Client: A phenylalanine sits on a strand of my target, beside a helix rich in leucines. What does a nanobody need to bind there? The protein is an Atopobiaceae member of the glycerol dehydratase reactivase beta/small subunit family.

The target sequence is: MPVLNPVKPDICVKCSPNHSADVLRTILLGMEEEGIPFHLAEEAQIDAMALAWEASEESRLDVGVGVDDKNVVLGFAKLKADKPLFVVPVSAGNEKVRDLGANAARLVKRMPFKMRSLLKDEIIRGGDLR

The starting nanobody is: QVQLQESGGGSVQAGGSLKLSCAASGRTFSLHGIGWFRQAPGQDREFVATINIFGSTDYADSVKGRFTISRDNAKNTGYLQMNSLKPEDTAVYYCAALNRSGDRGPGAYQYWGQGTQVTVSS

Structure prediction before any mutation:
Amino acid sequence: MPVLNPVKPDICVKCSPNHSADVLRTILLGMEEEGIPFHLAEEAQIDAMALAWEASEESRLDVGVGVDDKNVVLGFAKLKADKPLFVVPVSAGNEKVRDLGANAARLVKRMPFKMRSLLKDEIIRGGDLR
Amino acid sequence: QVQLQESGGGSVQAGGSLKLSCAASGRTFSLHGIGWFRQAPGQDREFVATINIFGSTDYADSVKGRFTISRDNAKNTGYLQMNSLKPEDTAVYYCAALNRSGDRGPGAYQYWGQGTQVTVSS
């Protein structure tokens, strides 16, 4: 990027043509509440896993989110195996979908992920963030 | 790709009202924030109002309480209701769109309409 571009590094969010607008808004609200900027694009790709990887590679923060009609996926370009960090079904509900958005921002800030449950045995990847 | 076309401009007496529309083409309107900017001759383009994809709004101090921004995603259209108009509101009004976190700066907006003239006479 030229040094003349005023746009700050941000999380890249990519969505399929058949995404739910409400789901997308919920994810983005989670990011906004954590204070990390984002940009978004609709893509021809319909697979949220692929979208998340592509988004993480595009993001100058190495953090991407992919969204299709069934899943929301958090990707991190620094993972060696090209694996999603988290996959959340849209059917899991707004709280978990919003937490994925917040966790994308928390990955950027190197903060602990939000837990989907208060139960001790639902630990996503506590303490293993880089 | 988003294309934007403003309408609703015209001449009005001070104290009057106008409603501007911003018609967008493209499937991705609901993914874009909408901003309104204005430019009087010899002046820099000035932020007027923005509405994000969540419906949250922000206004320049000079128009707060008089202008209302809104959007209708089903119609791919943004609106600017302008009440209690003053001669200093005279300008070309531009609709703009961005696909990122909101911003008051015109440099953050990727797509722009051609502008519509608003003239407020004493």
């Amino acid at each position: 990027m030229p040094v003349l571009n005023p746009v700050k590094p941000d999380i890249c969010v990519k969505c399929s043509p058949n995404h739910s607008a409400d789901v997308l808004r919920t994810i983005l609200l989670g990011m906004e509440e954590e204070g990390i900027p984002f940009h978004l694009a609709e893509e021809a790709q319909i697979d949220a896993m692929a979208l998340a990887w592509e988004a993480s590679e595009e993001s100058r923060l190495d953090v991407g989110v992919g969204v299709d009609d069934k899943n929301v996926v958090l990707g991190f370009a620094k993972l060696k195996a090209d694996k999603p960090l988290f996959v959340v079904p849209v059917s899991a509900g707004n709280e978990k979908v919003r937490d994925l958005g917040a966790n994308a921002a928390r990955l950027v800030k190197r903060m602990p992920f939000k837990m989907r449950s208060l139960l001790k045995d639902e630990i996503i990847r506590g303490g293993d963030l880089r | 790709q988003v294309q934007l076309q403003e309408s609703g401009g015209g001449s009005v007496q001070a104290g009057g009202s106008l409603k501007l529309s911003c018609a967008a083409s493209g499937r991705t309107f609901s993914l874009h924030g909408i901003g309104w900017f204005r430019q009087a001759p010899g002046q820099d383009r000035e932020f007027v109002a923005t509405i994000n994809i969540f419906g949250s709004t922000d206004y320049a101090d000079s128009v707060k309480g008089r202008f209302t921004i809104s959007r209708d995603n089903a119609k791919n259209t943004g609106y600017l209701q302008m009440n209690s108009l003053k001669p200093e509101d005279t300008a070309v009004y531009y609709c703009a769109a961005l696909n990122r976190s909101g911003d008051r700066g015109p440099g953050a907006y990727q797509y722009w309409g051609q502008g519509t003239q608003v003239t407020v006479s004493s």

Consultant: None of these binders has been made or tested, so every structure and binding effect here is a prediction. Numbering runs sequentially along each chain, without an antibody scheme.

Your phenylalanine is F38, followed on the target strand by H39 and L40. The helix carries L24, R25, L28, L29 and E32, and a nearby loop includes P6, V7, K8 and D10. Initially, the binder's CDR3 lies along the strand and its CDR2 meets the helix. Each mutant is compared with the parent sequence, the best design up to that point.

Client: What does L31K/F54M do?

Consultant: It is predicted to bind much worse, with no reliable pose. In the parent sequence, CDR1's L31 rests on target L24 and L40, while CDR2's F54 covers target R25, L28, L29 and E32. A charge among leucines or the loss of the ring could each be costly.

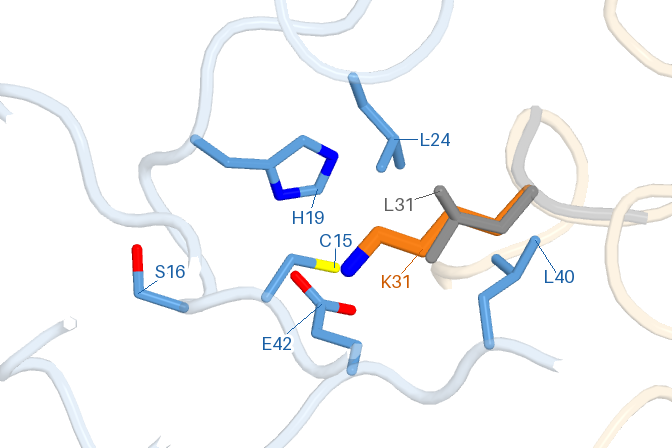
L31K is overlaid on the earlier pose near target L24 and L40, with the old side chain gray, the new one orange and target residues blue. The close-ups each come from a single predicted structure, whose polar contacts are dashed; the text goes by what most predictions agree on, which may be fewer bonds.

Client: And G33Q/I53L/G105Y?

Consultant: This mutant is predicted to bind better and becomes the parent sequence. In CDR3, Y105 reaches target P6, where glycine made no lasting contact. L53 in CDR2 keeps isoleucine's backbone hydrogen bond to target R25 and its packing against L28, while CDR1's position 33 stays off the target. A ring against proline is a plausible gain, but the edits share the credit.

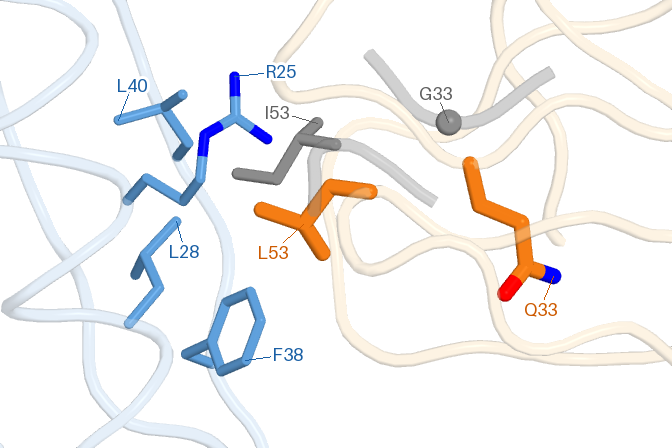
I53L and G33Q are shown with target R25, L28, F38 and L40.

Client: How about N99Y/S101N in CDR3?

Consultant: Predicted binding is much worse, and no dependable pose emerges. Binder N99 and S101 pair backbone to backbone with target L40 and F38, respectively, and each side chain adds a hydrogen bond to its partner's backbone. Longer replacements probably fit that close pairing poorly.

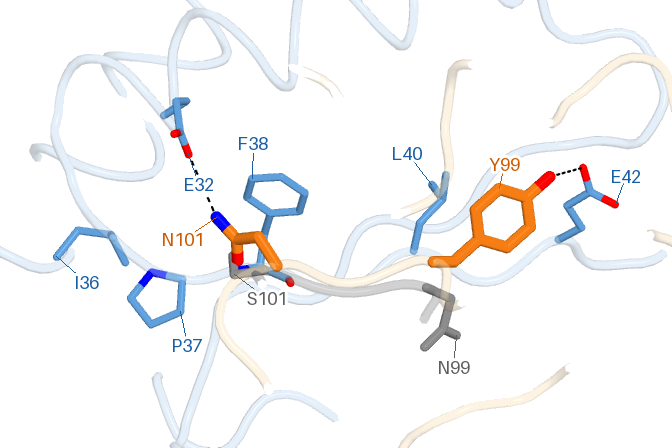
N99Y/S101N is shown beside target P37, F38 and L40.

Client: What happens with H32T in CDR1?

Consultant: It is predicted to bind worse. Neither side chain makes lasting contact with the target, yet binder N99 loses its side-chain bond to target L40. The histidine may help position the binding loops.

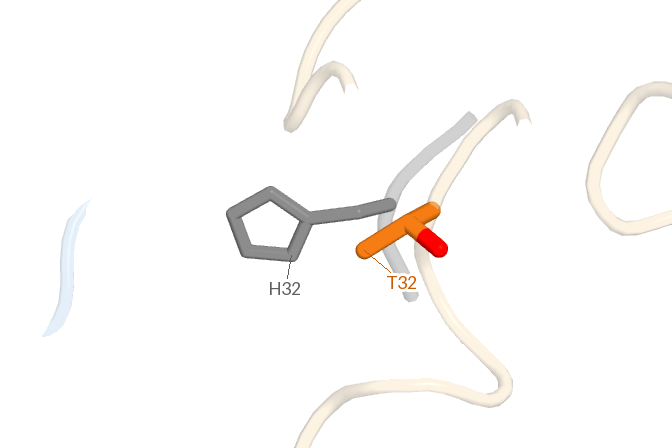
H32T is shown with no target residue near enough to draw.

Client: And S30R/Y105W?

Consultant: The mutant is expected to bind much worse. In CDR1, S30 only grazes target R25, whereas R30 hydrogen-bonds to target H19 and packs against A21. But W105 leaves target P6 and just brushes L4, binder L31 loses target R25, and binder L53 loses target L28. The new contacts apparently cannot replace the old.

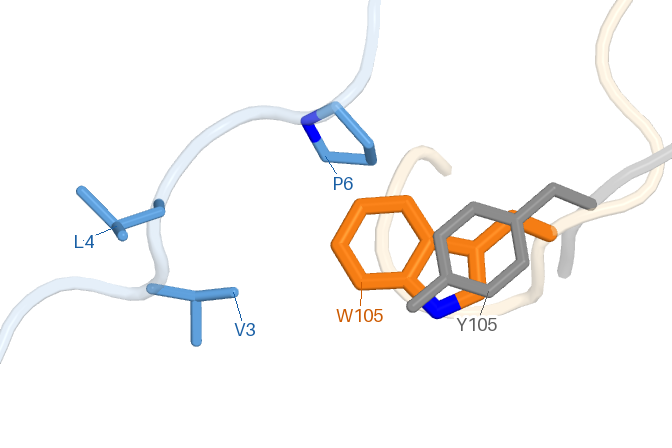
Y105W is shown near target V3, L4 and P6.

Client: What about D103E in CDR3?

Consultant: Binding is predicted to be worse. Aspartate has no persistent target contact here, and the longer glutamate only skims target V7. Binder N99 gains packing against target L40, while binder S101 loses target P37. These small shifts offer no clear explanation.

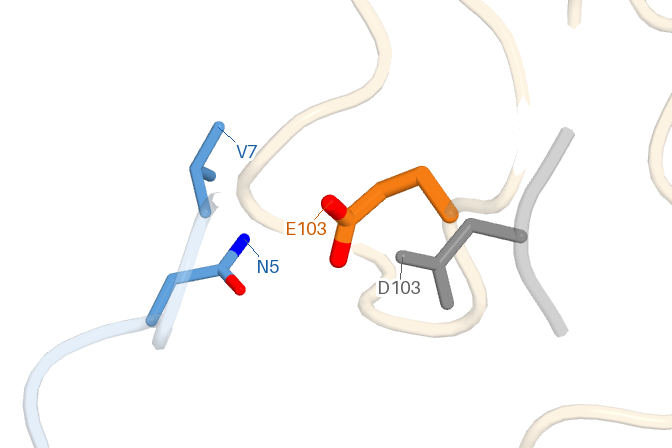
D103E is shown near target N5 and V7.

Client: How does L98T fare?

Consultant: It is predicted to bind better, so it becomes the parent sequence. Neither residue at this CDR3 position holds the target, suggesting that the smaller, polar threonine lets the loops settle differently. Binder N52 gains a hydrogen bond to target E32, and binder L53 and N99 now pack against target F38 and L40, respectively. Meanwhile, CDR1 gives up packing against target L24, R25 and E42.

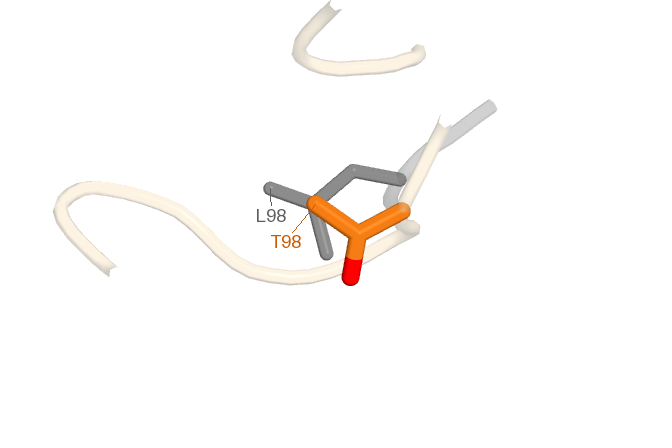
L98T is shown with no target residue within drawing range.

Client: And R100V in CDR3?

Consultant: Much worse binding is predicted, without a trustworthy pose. Binder R100 packs against target V7 and H39, hydrogen-bonds to H39 and forms a salt bridge with D10. Valine has neither the reach nor the charge to link strand and loop that way.

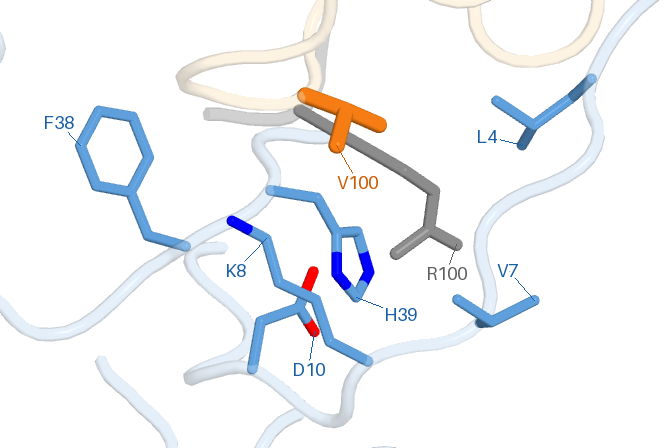
R100V is shown with target V7, D10 and H39.

Client: What does R100L/D103W give?

Consultant: It too is predicted to bind much worse, and its pose is uncertain. Leucine cannot make arginine's polar contacts, and tryptophan replaces binder D103, which by now hydrogen-bonds to the backbone of target K8. Given R100V, losing arginine may be explanation enough.

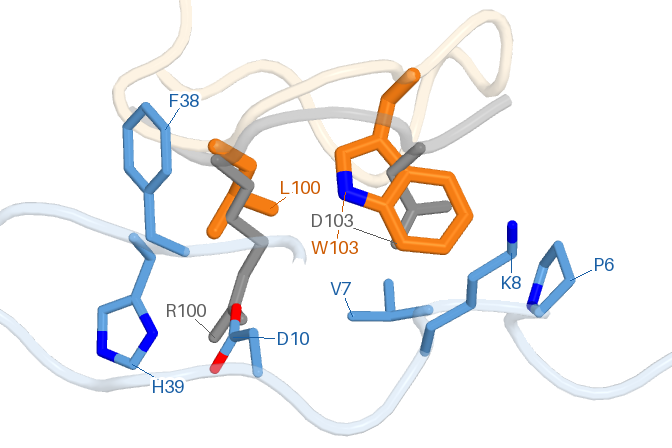
R100L/D103W is shown with target K8, D10 and H39.

Client: And R27K/L31V in CDR1?

Consultant: The pair is predicted to bind worse. Binder R27 has a salt bridge with target E42, which lysine fails to keep despite its charge. V31 packs against target L40, where leucine only brushes L24 and L40. Either edit could be responsible.

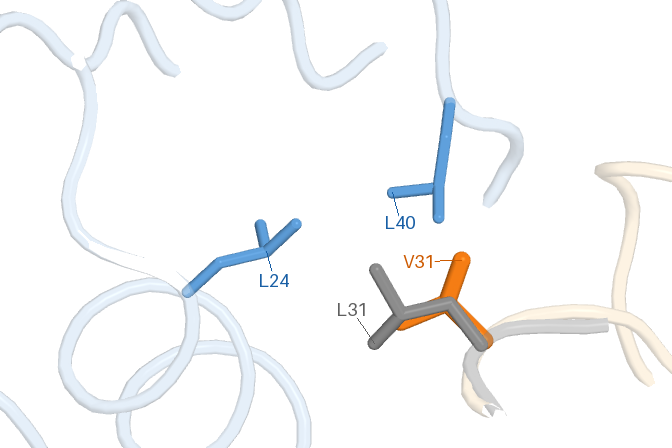
L31V is shown beside target L24 and L40.

Client: What about N52Y/S56Y in CDR2?

Consultant: This mutant is expected to bind much worse. Binder N52 hydrogen-bonds to target E32 and binder S56 grazes it, but neither tyrosine finds a lasting contact. Binder L53 also loses target F38, and binder G102 and D103 lose their bonds to target K8. The rings may be too bulky here.

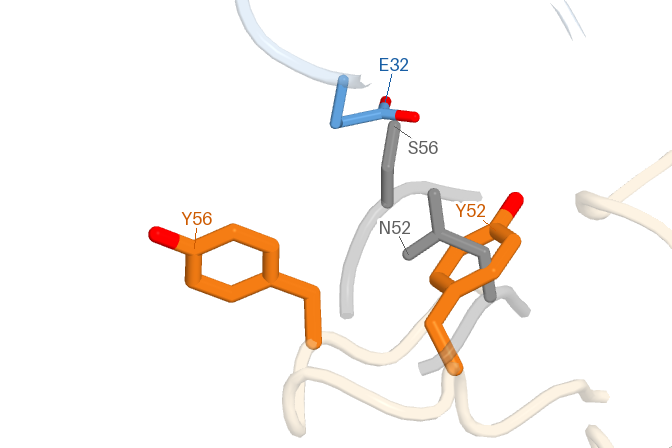
N52Y/S56Y is shown with target E32.

Client: And R27G/S101T?

Consultant: Predicted binding is better, and both edits enter the parent sequence. Glycine gives up the salt bridge to target E42, so that bridge is apparently dispensable. T101 keeps serine's packing against target F38 and both hydrogen bonds, since it retains a hydroxyl. Its extra methyl might steady the strand pairing, but the contacts do not reveal which edit helps.

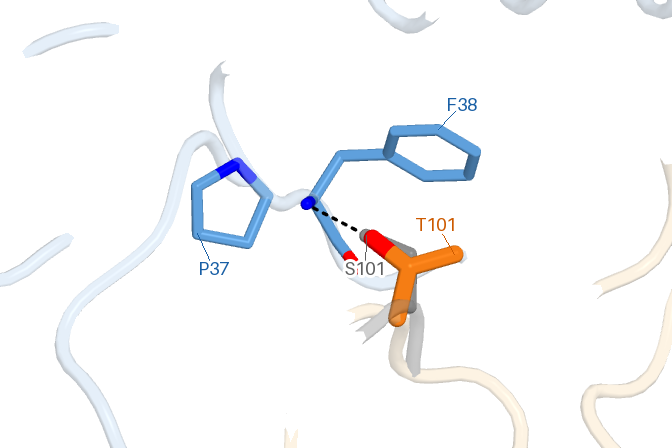
S101T is shown beside target P37 and F38.

Client: How does F54V compare?

Consultant: It is predicted to bind much worse. Valine touches the same target helix residues and even adds a backbone hydrogen bond to R25. However, binder N99 loses packing against target L40, and binder D103 loses its bond to target K8. The broad ring probably covers the helix more fully and steadies the whole interface.

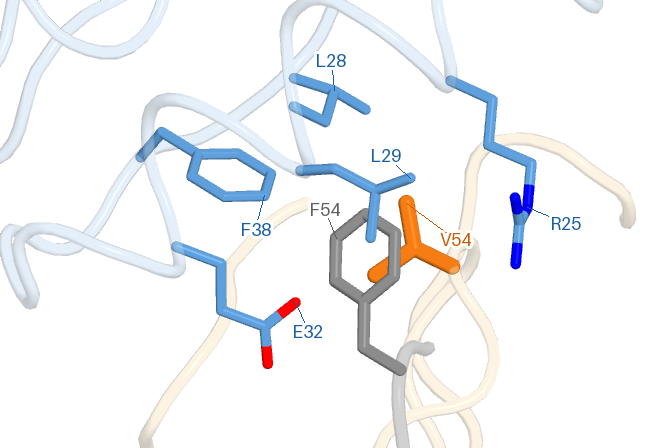
F54V is shown against target R25, L28, L29 and E32.

Client: And F54L/N99F/A108Y?

Consultant: The prediction is much worse binding, in a shifted pose. L54 keeps target L29 and E32 but trades R25 and L28 for E33. F99 retains backbone pairing and packing with target L40 but lacks asparagine's side-chain bond. In CDR3, Y108 meets target V7, as alanine does. Binder L31 gains helix contacts, but hydrogen bonds to target H39 and K8 disappear. No single edit can be blamed.

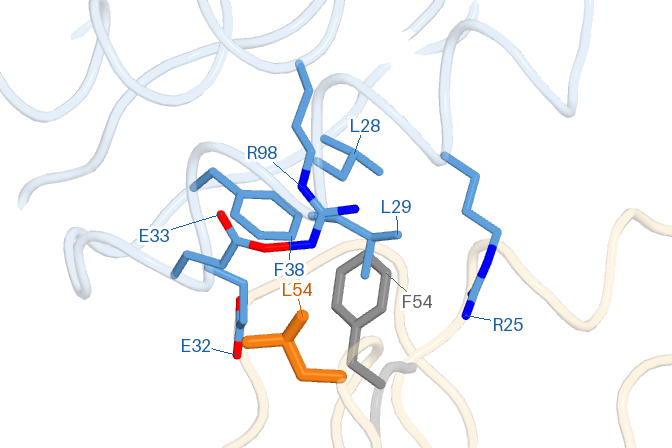
F54L is shown with target R25, L28, L29, E32 and E33.

Client: What about T101Q/G102F in CDR3?

Consultant: It is expected to bind much worse. Q101 keeps backbone pairing and packing with target F38 but loses the hydroxyl's hydrogen bond. F102 preserves glycine's backbone bond to target K8. The missing bond may matter, as may strain from replacing a flexible glycine.

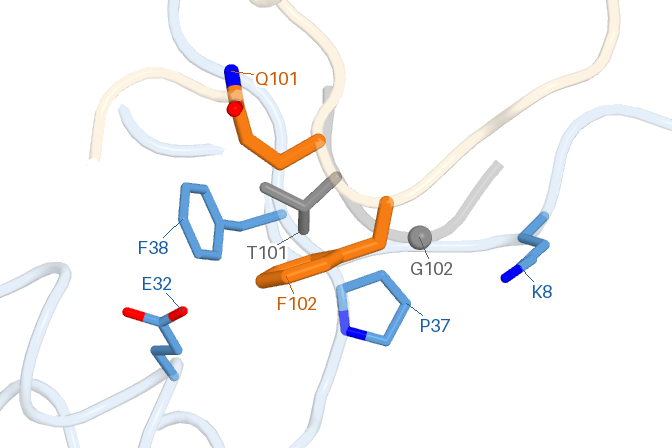
T101Q/G102F is shown near target K8, P37 and F38.

Client: And L53H?

Consultant: Binding is predicted to be much worse. Leucine packs against target F38, whereas histidine turns to target L40. CDR1 picks up target E42, but binder N52 loses its bond to target E32, T101 its packing against target F38, and G102 its bond to target K8. A polar ring seems ill suited to this hydrophobic patch.

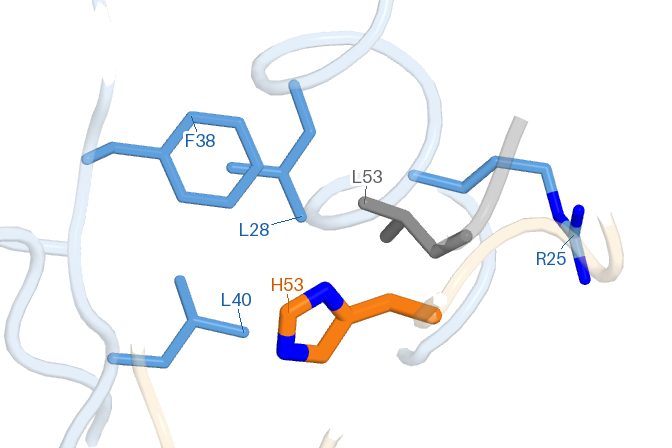
L53H is shown with target L28, F38 and L40.

Client: How does N99W/T101V/A108L do?

Consultant: The mutant is predicted to bind much worse. W99 spreads over target C15, L40, A41 and E42, V101 still packs against target F38, and L108 still meets target V7. Backbone pairing survives, but both side-chain hydrogen bonds to the strand vanish, and binder R100 loses target V7. Extra hydrophobic contact apparently does not compensate.

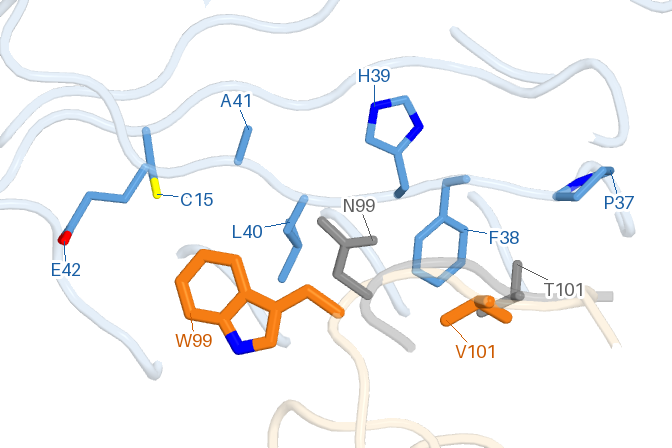
N99W/T101V is shown along target F38, L40, A41 and E42.

Client: And R100N?

Consultant: Much worse binding is predicted. Asparagine still packs against target H39 but loses the hydrogen bond to it, the D10 salt bridge and the V7 contact. Binder L31 gains helix contacts, while binder L53 and T101 stop packing against target F38. Together with the valine and leucine mutants, this suggests that arginine's length and charge matter beyond simple polarity.

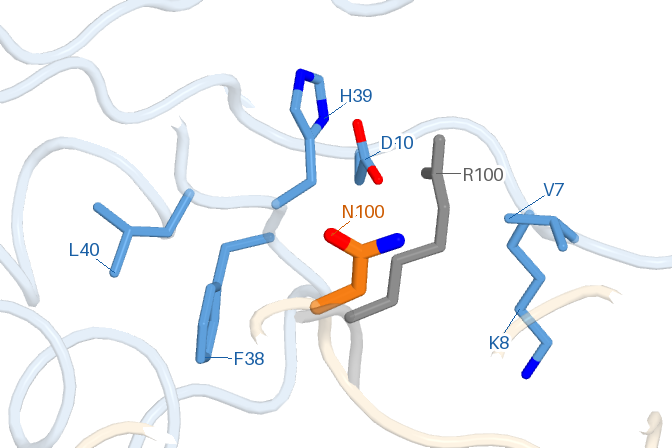
R100N is shown with target V7, D10 and H39.

Client: Which design comes out best overall?

Consultant: The one carrying R27G/G33Q/I53L/L98T/S101T/G105Y. It is predicted to bind much better than the start, with a confidently modelled interface.

Its sequence is: QVQLQESGGGSVQAGGSLKLSCAASGGTFSLHQIGWFRQAPGQDREFVATINLFGSTDYADSVKGRFTISRDNAKNTGYLQMNSLKPEDTAVYYCAATNRTGDRYPGAYQYWGQGTQVTVSS

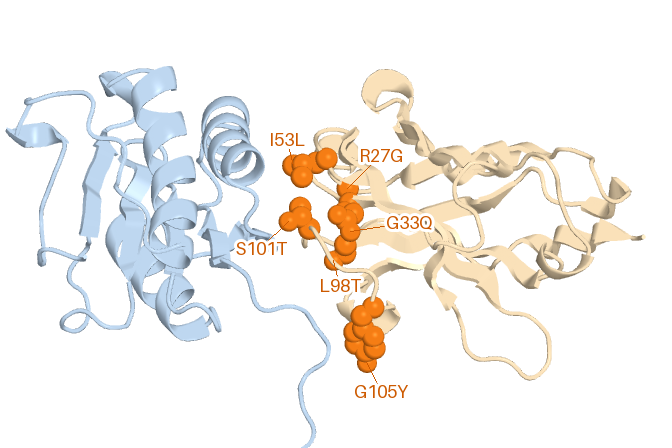
The final complex shows the target in pale blue, the binder in pale orange and side chains changed from the start as orange spheres.

Client: So what does this target want from a binder?

Consultant: The predictions favor a CDR3 paired with the target strand, with small polar side chains that also bond to its backbone: N99 opposite target L40, and threonine or serine at 101 opposite target F38. Between them, they favor R100, reaching target V7, D10 and H39. Binder G102 and D103 hold target K8, while Y105 and A108 cover the P6 and V7 stretch of the target loop.

In CDR2, they favor F54's aromatic ring across the helix, hydrophobic L53 against target F38, and N52's amide bonded to target E32. CDR1's L31 rests on target L40. Away from direct contact, binder H32 and T98 are preferred, probably for shaping the loops.

The predictions argue against replacing R100, shrinking F54 or putting histidine at 53. Bulky residues at binder positions 52, 56, 99 and 101 also look unfavorable, although that evidence comes from combined edits. Above all, avoid trading the hydrogen bonds along the strand for extra hydrophobic bulk.